Target, an extensin family protein from Rhodobacterales: MSAIPGKIKGCGVENPVSVTSVAGIPLSRAATMDCNTAITLHNWVEKGVKPAVGRLGGGVARIDVISGYSCRTRNNQKGKRISEHGKGKAVDISGITLANGVSISVLKGWNSKAQGKLLRAMHQSACGPFGTVLGPSANSFHRDHFHFDTAKYRSGSYCK

Starting nanobody (both chains are numbered sequentially): EVQLVESGGGVVQPGGSLRLSCAASGSTSNTLLMAWYRQAPGKQRELVALIYSSGSTKSADSVKGRFTISRVNAKDTVYLQMNSLRPEDTALYYCYMMKISRGKLVEYWGQGTLVTVSS

This is the structural model for those sequences.
């Protein structure tokens, strides 16, 4: 596999893969990430997303992805460290689409009664598999998506 | 290109056992994991068990202690040993492979083998 050399210091991916689907579920767009992050995403879809959705709307048909690899600072703030997206270790999820075409977005669904339960189950299930799990309760930068990354800063997961 | 062929399905009484096998043919380099999935009538396809290239395994909670995934060393054949079978295990069982090909994550599915658990 060809590495992605970084354009700025701190960016780059040693073992990149382009991911268009995991666990038989398409992503809304191709996302580049390292192999470990791809495997972790597969496991999250299997053990987190599919059980949380169940048969609702005919089941999950798509994972709505904002970004994988992106050579940028954390929250696009000048002077901050390169985000885990710049190392291929992160993925941003904006929601899911069900088989019947219904879209459940983090932005619109997080504080709704039924969709919020589903989205919180999905968010919580990423705790453990991913090292950092951020959602709307973490800060204002995450109102409309989940951030998951596989960086190993601690012995357990940081989940907000 | 990879083809996955399952075998070993059949009809069995509750409490019985079956062993499914999946043979992979074609280019199997850069395999990340192999797995068994199942789909019962009217239900979504669900993961049953997986085995990573390292040899580590994971199973669905519904089958823990009853089903075991394994792989033959140096071959691209995986097995699913199914013990203490229950009627709710009735499903079409699919072999699955995730690998890297030319920088892309690629998924392969077998055609499935039917397991029926009934008295």
């Amino acid at each position: 596999m060809s590495a992605i050399p970084g354009k700025i210091k701190g960016c780059g991916v040693e073992n990149p893969v382009s991911v268009t689907s995991v666990a038989g579920i398409p992503l809304s767009r191709a996302a580049t990430m390292d192999c470990n992050t791809a495997i972790t995403l597969h496991n999250w879809v299997e053990k987190g997303v599919k059980p949380a959705v169940g048969r609702l709307g005919g089941g999950v048909a798509r994972i709505d992805v904002i970004s994988g690899y992106s050579c940028r600072t954390r929250n696009n703030q000048k002077g901050k460290r390169i985000s885990e997206h710049g190392k291929g270790k992160a993925v941003d999820i904006s929601g899911i689409t069900l088989a019947n075409g219904v879209s459940i977005s983090v932005l619109k669904g997080w504080n709704s009664k039924a969709q919020g339960k589903l989205l919180r189950a999905m968010h919580q299930s990423a705790c453990g598999p991913f090292g950092t799990v951020l959602g709307p309760s973490a800060n204002s930068f995450h109102r409309d998506h989940f951030h998951f990354d596989t960086a190993k800063y601690r012995s357990g997961s940081y989940c907000k | 290109e990879v083809q996955l062929v399952e075998s070993g399905g059949g009809v069995v009484q509750p409490g019985g056992s079956l062993r499914l096998s999946c043979a992979a043919s074609g280019s199997t380099s850069n395999t990340l994991l192999m797995a068994w999935y199942r789909q019962a009538p009217g239900k979504q396809r669900e993961l049953v068990a997986l085995i990573y290239s390292s040899g580590s395994t994971k199973s669905a909670d519904s089958v823990k202690g009853r089903f075991t995934i394994s792989r033959v060393n140096a071959k691209d054949t995986v097995y699913l040993q199914m013990n203490s079978l229950r009627p709710e295990d009735t499903a079409l069982y699919y072999c699955y492979m995730m690998k890297i090909s030319r920088g892309k994550l690629v998924e392969y599915w077998g055609q499935g083998t039917l397991v029926t658990v009934s008295s």

Every structure and every verdict on binding here comes from computation, not from experiment.

Problem. The starting nanobody is the first reference, and the candidate is I100K/G103M/L105I, all in CDR3. Ile100 rests against target Val17 and Leu105 against target Val19, while Gly103 and Leu105 make backbone-to-backbone hydrogen bonds with target Ser18. How does predicted binding change?

Solution. It is stronger, and the candidate becomes the reference. The old contacts persist, while Met103 reaches target Met1 and Ile105 adds target Val17 and Ala38. Elsewhere, binder Leu32 gains target Cys35, and binder Met98 gains target Ala38. Broader nonpolar packing probably helps, though no single substitution can take the credit.

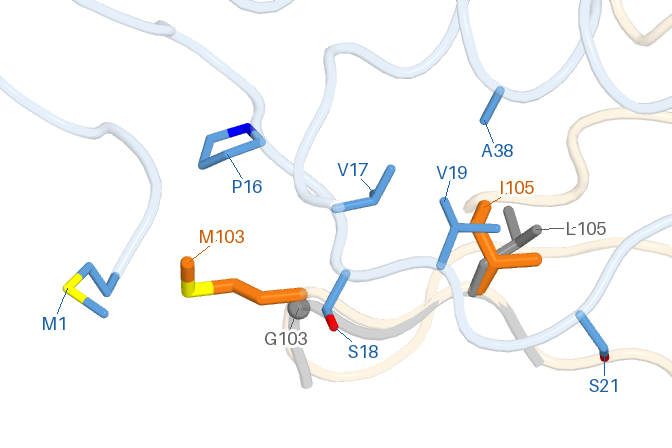
L105I and G103M near target Met1, Val17, Ser18, Val19 and Ala38, with old side chains gray, new ones orange and target residues blue. These views use one predicted model apiece and draw its polar contacts as dashes; the text counts only contacts that most of the models share.

Problem. S53N lengthens a polar CDR2 residue that has no lasting contact with the target. What follows?

Solution. The substitution is predicted to be helpful and is carried forward. Asn53 also stays off the target, and binder Tyr52 loses its hydrogen bond to target Asn43, so the contacts do not explain the gain.

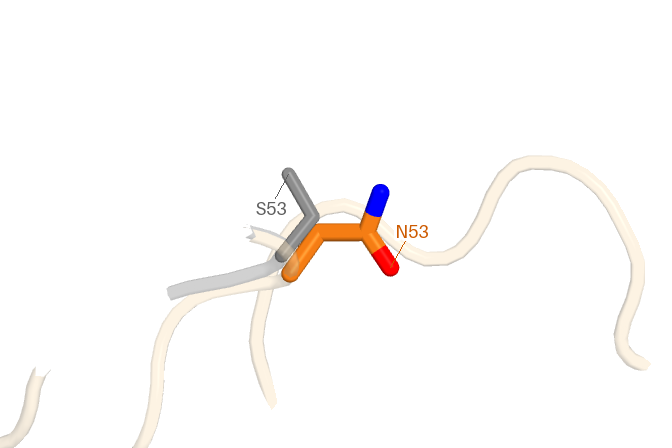
S53N, with no target residue near enough to draw.

Problem. Leu33 in CDR1 and Tyr96 in CDR3 both lie against target His42. How does L33E/Y96S fare?

Solution. Predicted binding is far weaker, and the reference stands. The candidate cannot be placed reliably on the target. Introducing a charge and removing an aromatic ring may together strip away the nonpolar cover around His42.

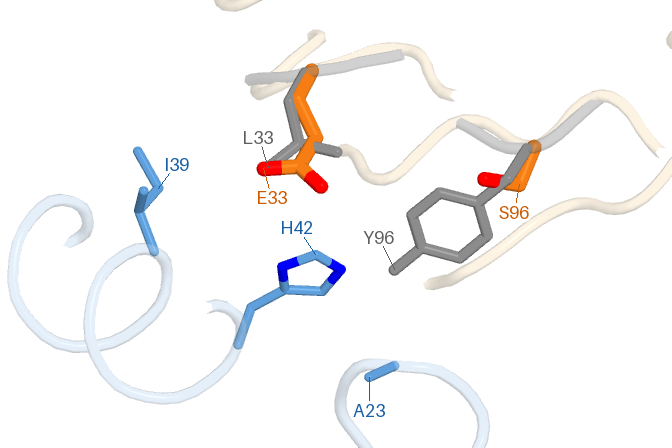
L33E/Y96S laid onto the reference pose, near target Ala23, Ile39 and His42.

Problem. S101V puts a branched, nonpolar side chain at a CDR3 position where serine makes no consistent target contact. Does it matter?

Solution. Predicted binding is stronger, so Val101 joins the reference. The valine finds no steady partner either. It might favor a useful loop shape, but the contacts offer no explanation.

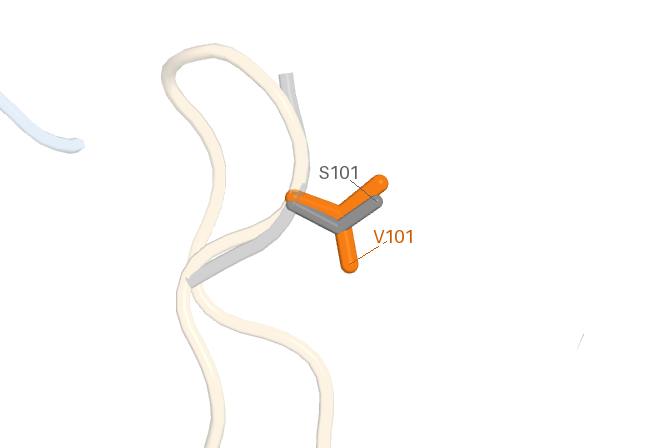
S101V, with no target residue within drawing range.

Problem. Ser59 in CDR2 grazes target Lys47, and binder Tyr96 leans on target His42. What does S59I/Y96F, which removes both hydroxyls, do?

Solution. The pair is predicted to be very harmful and is dropped. No dependable binding arrangement emerges, leaving no new contacts to read. The tyrosine hydroxyl may matter, or isoleucine may fit poorly beside the lysine; this candidate cannot separate the two.

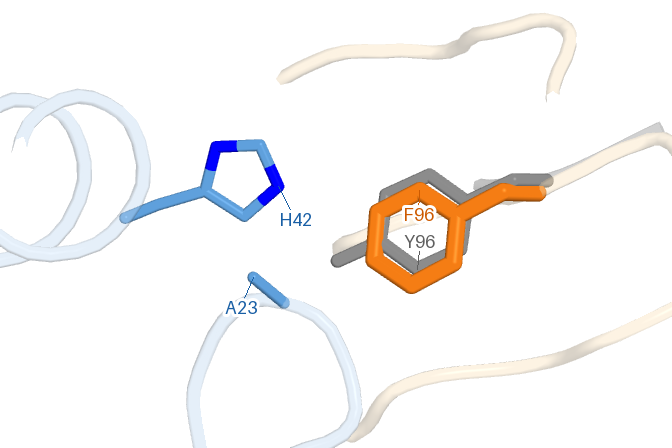
Y96F beside target Ala23 and His42.

Problem. Y96W, made alone, enlarges the CDR3 ring that meets target His42. What is the predicted effect?

Solution. Binding is predicted to be far weaker, and Tyr96 stays. The model finds no convincing placement for the nanobody. Here the loss belongs to one substitution, suggesting that aromatic character is not enough and that this site is particular about ring shape or the hydroxyl.

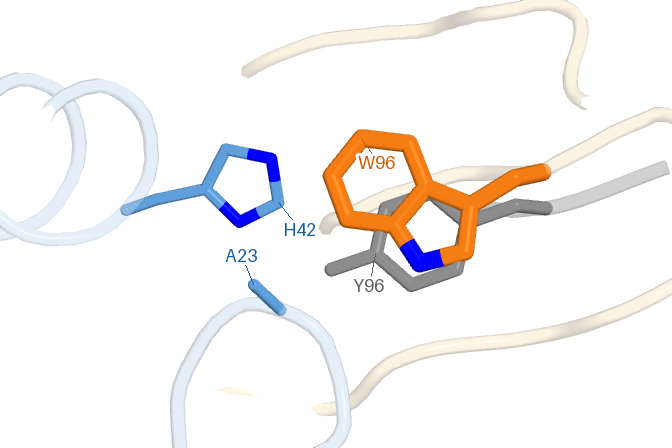
Y96W beside target Ala23 and His42.

Problem. Lys104 in CDR3 only brushes target Ser18. What happens when K104A trims it to a methyl group?

Solution. The substitution is predicted to be harmful and is not kept. Ala104 brushes Ser18 just as the lysine does, so direct contacts do not account for the loss. The lysine's charge or its influence on the loop could be involved.

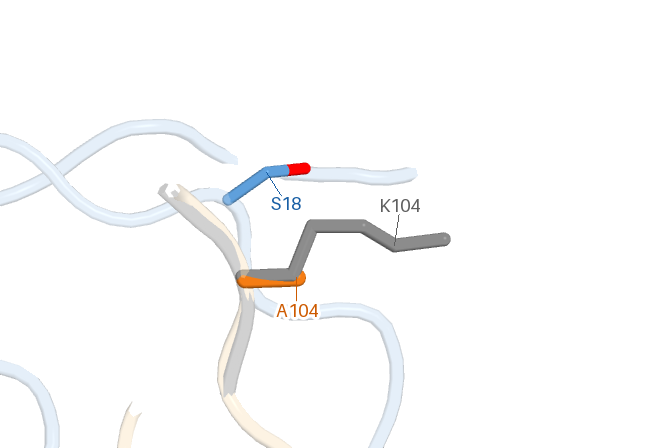
K104A next to target Ser18.

Problem. T31I/L33M/I105L alters CDR1 and restores the original leucine in CDR3. Thr31 has no steady partner, and Leu33 touches target His42. Ile105 contacts target Val17, Val19 and Ala38 and pairs its backbone with target Ser18. How does the candidate compare?

Solution. With stronger predicted binding, it becomes the reference. Ile31 remains unengaged, while Met33 spans target Ile39 and His42. Leu105 gives up Val17 but keeps the other partners. Binder Lys100 gains a hydrogen bond to the backbone of target Pro16, and binder Met98 loses target Ala38. The new bond or the rearranged packing may help, but the contributions are not isolated.

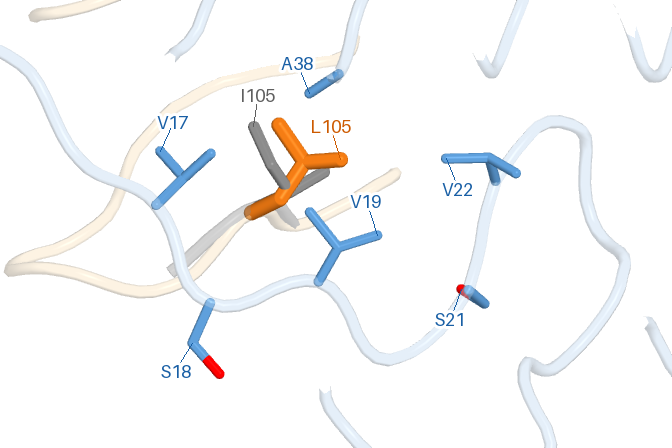
I105L among target Val17, Ser18, Val19 and Ala38.

Problem. Leu32 in CDR1 sits against target Cys35 and Ile39, and Leu50 in CDR2 skims target His42. What does L32F/L50D do?

Solution. Predicted binding is much weaker, leaving the reference unchanged. Phe32 keeps the leucine's partners, and Asp50 just reaches target Asn43, to which binder Tyr52 regains a hydrogen bond. However, binder Met33, Lys100 and Met103 lose their packing against target Ile39, Val17 and Ile4, respectively. A bulkier ring or a poorly accommodated charge may shift the whole interface.

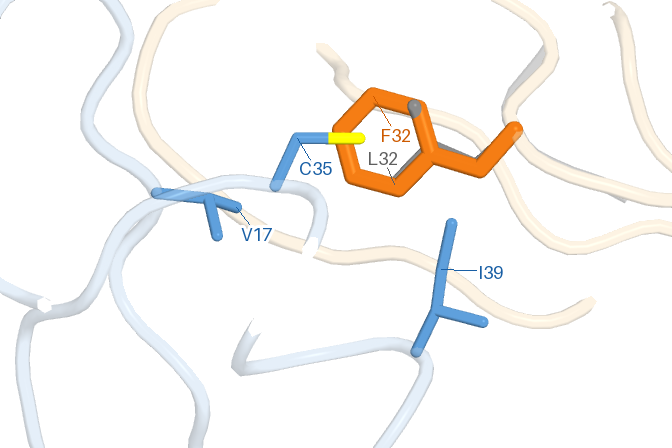
L32F near target Val17, Cys35 and Ile39.

Problem. Now consider L32F/L50M/Y96F. Binder Leu32 contacts target Cys35 and Ile39. In this reference, binder Leu50 lightly touches target His42, and binder Tyr96 grazes target Ala23 and His42. Which way does the prediction move?

Solution. The combination is predicted to be very harmful and is discarded. Phe32 adds target Val17, Met50 skims target Ile39 and Asn43, Phe96 presses on His42, and binder Met98 gains Ile39. Framework Arg45 forms a salt bridge with target Glu46 but approaches the like charge of target Lys50. Meanwhile binder Met33 leaves His42, and framework Tyr37 and Gly42 lose hydrogen bonds to target Glu46 and Arg55, respectively. These costs plausibly outweigh the added packing.

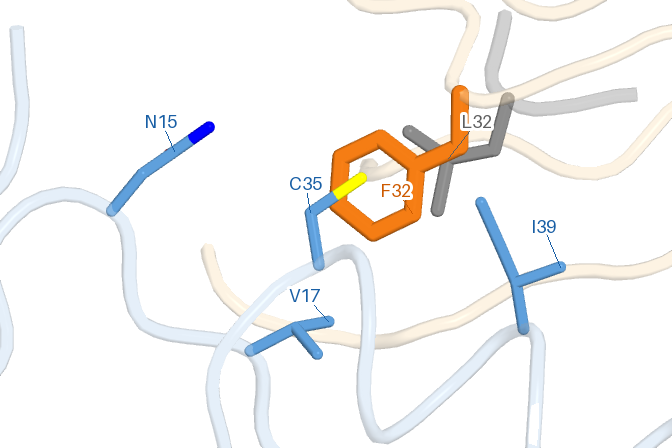
L32F near target Asn15, Val17, Cys35 and Ile39.

Problem. Ile31 in CDR1 has no regular target contact, whereas Lys100 in CDR3 lies along target Val17 and hydrogen-bonds to the backbone of target Pro16. How does I31V/K100I fare?

Solution. Predicted binding is far weaker, so neither substitution is kept. Val31 stays unengaged, and Ile100 contacts target Val17 and Cys35 but lacks the Pro16 bond. Binder Met103 loses target Ile4, although binder Tyr52 bonds to target Asn43. Position 100 seems to suit lysine's nonpolar stem and hydrogen-bonding tip better than a purely greasy side chain.

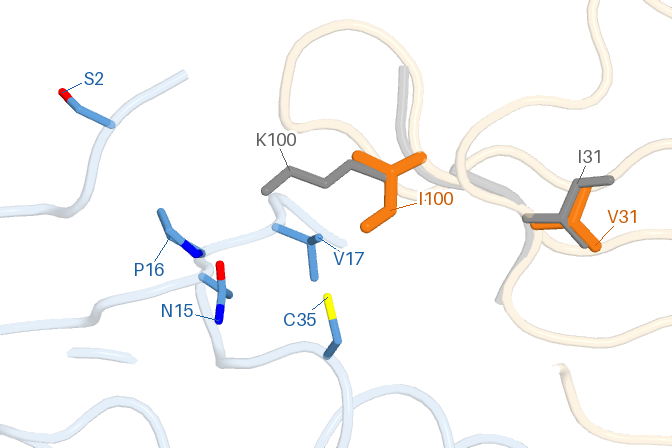
K100I and I31V, with target Asn15, Pro16, Val17 and Cys35.

Problem. Y52D exchanges a CDR2 ring that rests on target Ile39 for a short acidic side chain. What results?

Solution. The exchange is predicted to be harmful, and the reference keeps Tyr52. Asp52 makes no lasting contact, and binder Met33 also loses Ile39. Aspartate is probably too short and polar to cover this hydrophobic spot on the target helix.

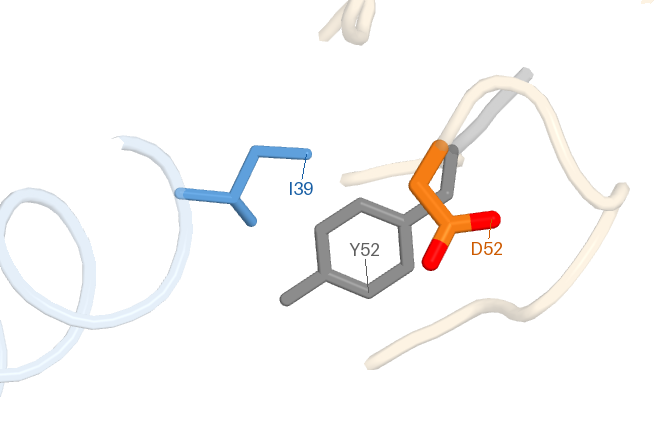
Y52D beside target Ile39.

Problem. Binder Met33 bridges target Ile39 and His42, and binder Lys100 engages target Val17 and the Pro16 backbone. What is expected of M33N/K100R?

Solution. Weaker binding is predicted, and the candidate is set aside. Asn33 hardly reaches His42, and Arg100 keeps Val17 without the Pro16 bond, although binder Met98 picks up Ile39. Lost packing at position 33, arginine's different geometry, or both could be responsible.

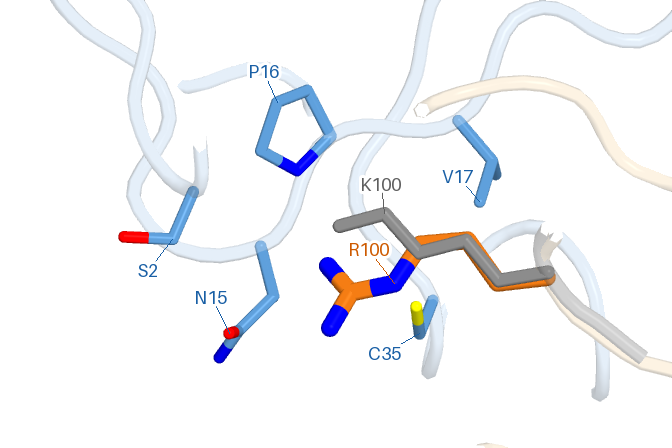
K100R near target Asn15, Pro16, Val17 and Cys35.

Problem. M33L/K58S returns leucine to CDR1 and shortens a CDR2 side chain. Met33 contacts target Ile39 and His42, while Lys58 grazes target Asn43 and Lys47. How does this compare with the reference?

Solution. The pair is predicted to be helpful and is carried forward. Leu33 holds His42, binder Met98 takes up Ile39, and Ser58 lightly touches Lys47. Removing a positive charge near that target lysine may ease repulsion, though K58S is not tested alone.

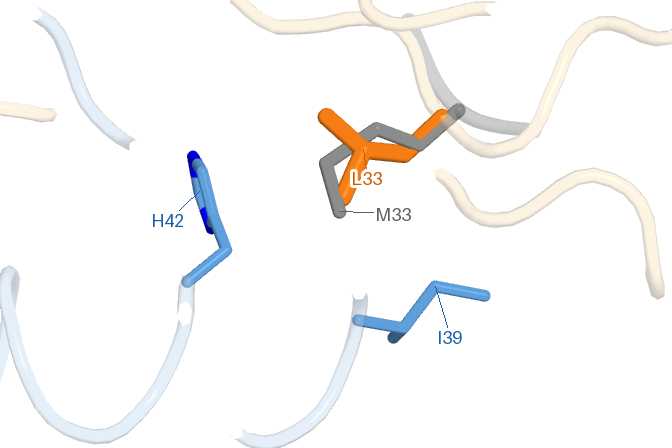
M33L beside target Ile39 and His42.

Problem. In CDR3, Tyr96 lies against target His42, and Leu105 contacts target Val19 while pairing its backbone with target Ser18. What does Y96R/L105T do?

Solution. Predicted binding is far weaker, and the reference stands. No trustworthy complex is obtained. Arginine brings a charge to the His42 site, and threonine offers Val19 less nonpolar surface; either could undermine the fit.

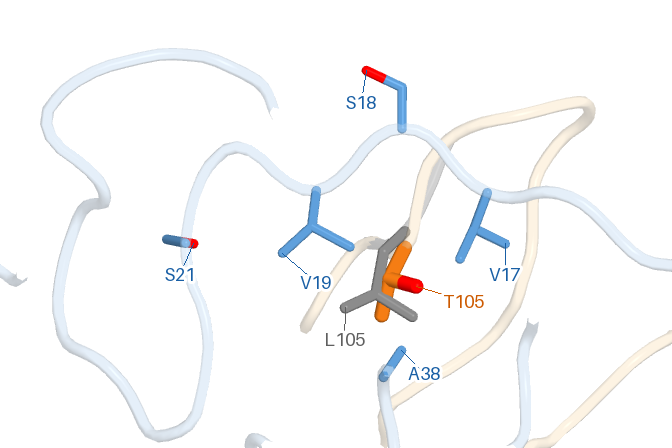
L105T laid onto the reference pose, near target Val17, Ser18, Val19 and Ala38.

Problem. In CDR2, Ser56 has no steady partner and Ser58 skims target Lys47. In CDR3, Met103 rests on target Ile4 and Pro16 and shares a backbone hydrogen bond with target Ser18. How does S56G/S58K/M103G fare?

Solution. It is predicted to be very harmful and is not adopted. Gly56 stays off the target, Lys58 again grazes target Asn43 and Lys47, and Gly103 keeps only the backbone bond. Binder Lys100 gains a hydrogen bond to target Asn15, while binder Met98 loses target Ile39. The missing methionine packing and the restored positive charge are both plausible causes.

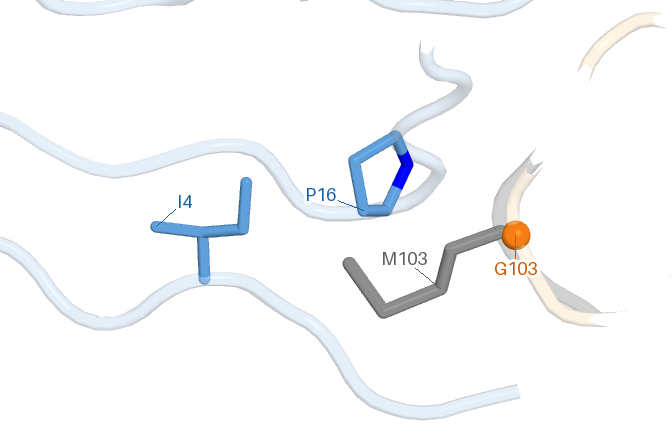
M103G near target Ile4 and Pro16.

Problem. Leu32 in CDR1 contacts target Cys35 and Ile39. Glu107 in CDR3 lies against target Val22 and hydrogen-bonds to target Ser21 and the backbone of Ala23 and Gly24. What follows from L32M/E107D?

Solution. Much weaker binding is predicted, so the reference is retained. Met32 keeps the leucine's partners, but Asp107 has no stable contact. Binder Tyr96 loses target His42, binder Met103 loses target Ile4, and binder Leu105 loses its bond to target Ser18. New hydrogen bonds from the binder's Ser59 backbone and Lys100 to target Lys47 and Asn15, respectively, do not compensate. Aspartate, one carbon shorter than glutamate, probably cannot reach the target loop.

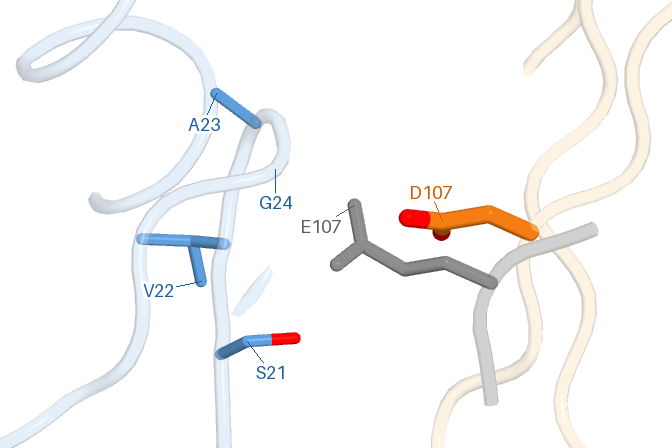
E107D beside target Ser21, Val22, Ala23 and Gly24.

The best design overall carries T31I/S53N/K58S/I100K/S101V/G103M. Its interface is confidently modelled, and its predicted binding is far stronger than that of the starting nanobody.

Final sequence: EVQLVESGGGVVQPGGSLRLSCAASGSTSNILLMAWYRQAPGKQRELVALIYNSGSTSSADSVKGRFTISRVNAKDTVYLQMNSLRPEDTALYYCYMMKKVRMKLVEYWGQGTLVTVSS

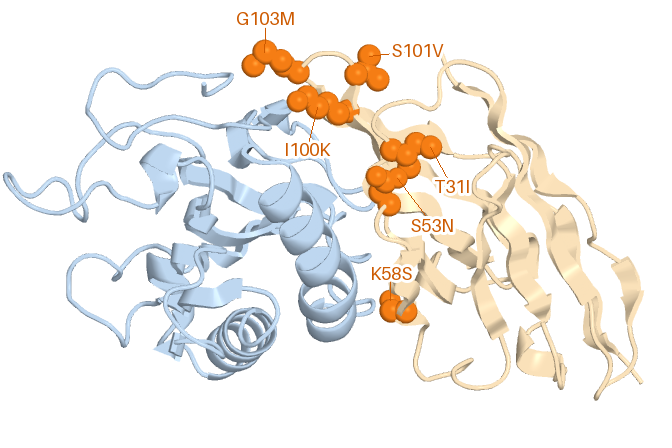
The final complex, with the target pale blue, the binder pale orange and side chains that differ from the start as orange spheres.

The predictions favor a binder that covers the target helix at Cys35, Ile39 and His42 with nonpolar and aromatic side chains, here Leu32, Leu33, Tyr52, Tyr96 and Met98; methionine also serves at position 33. From the framework, Tyr37 hydrogen-bonds to target His42 and Glu46, Leu47 rests on that glutamate, and the Gly42 backbone bonds to target Arg55.

Along the target strand, they favor CDR3 backbone pairing with target Ser18, supported by methionine at 103 for target Ile4 and Pro16 and by leucine or isoleucine at 105 for target Val19. On either side, Lys100 and Glu107 supply long side chains whose polar tips reach the target backbone. Binder Asn53, Val101 and Lys104 are also preferred, for reasons the contacts do not reveal.

The predictions argue against replacing binder Tyr96 or putting short polar or acidic residues at positions 33, 50 and 52. They also disfavor phenylalanine at 32, lysine at 58, glycine at 103 and a shorter acid at 107, although most of these warnings rest on substitutions made in combination.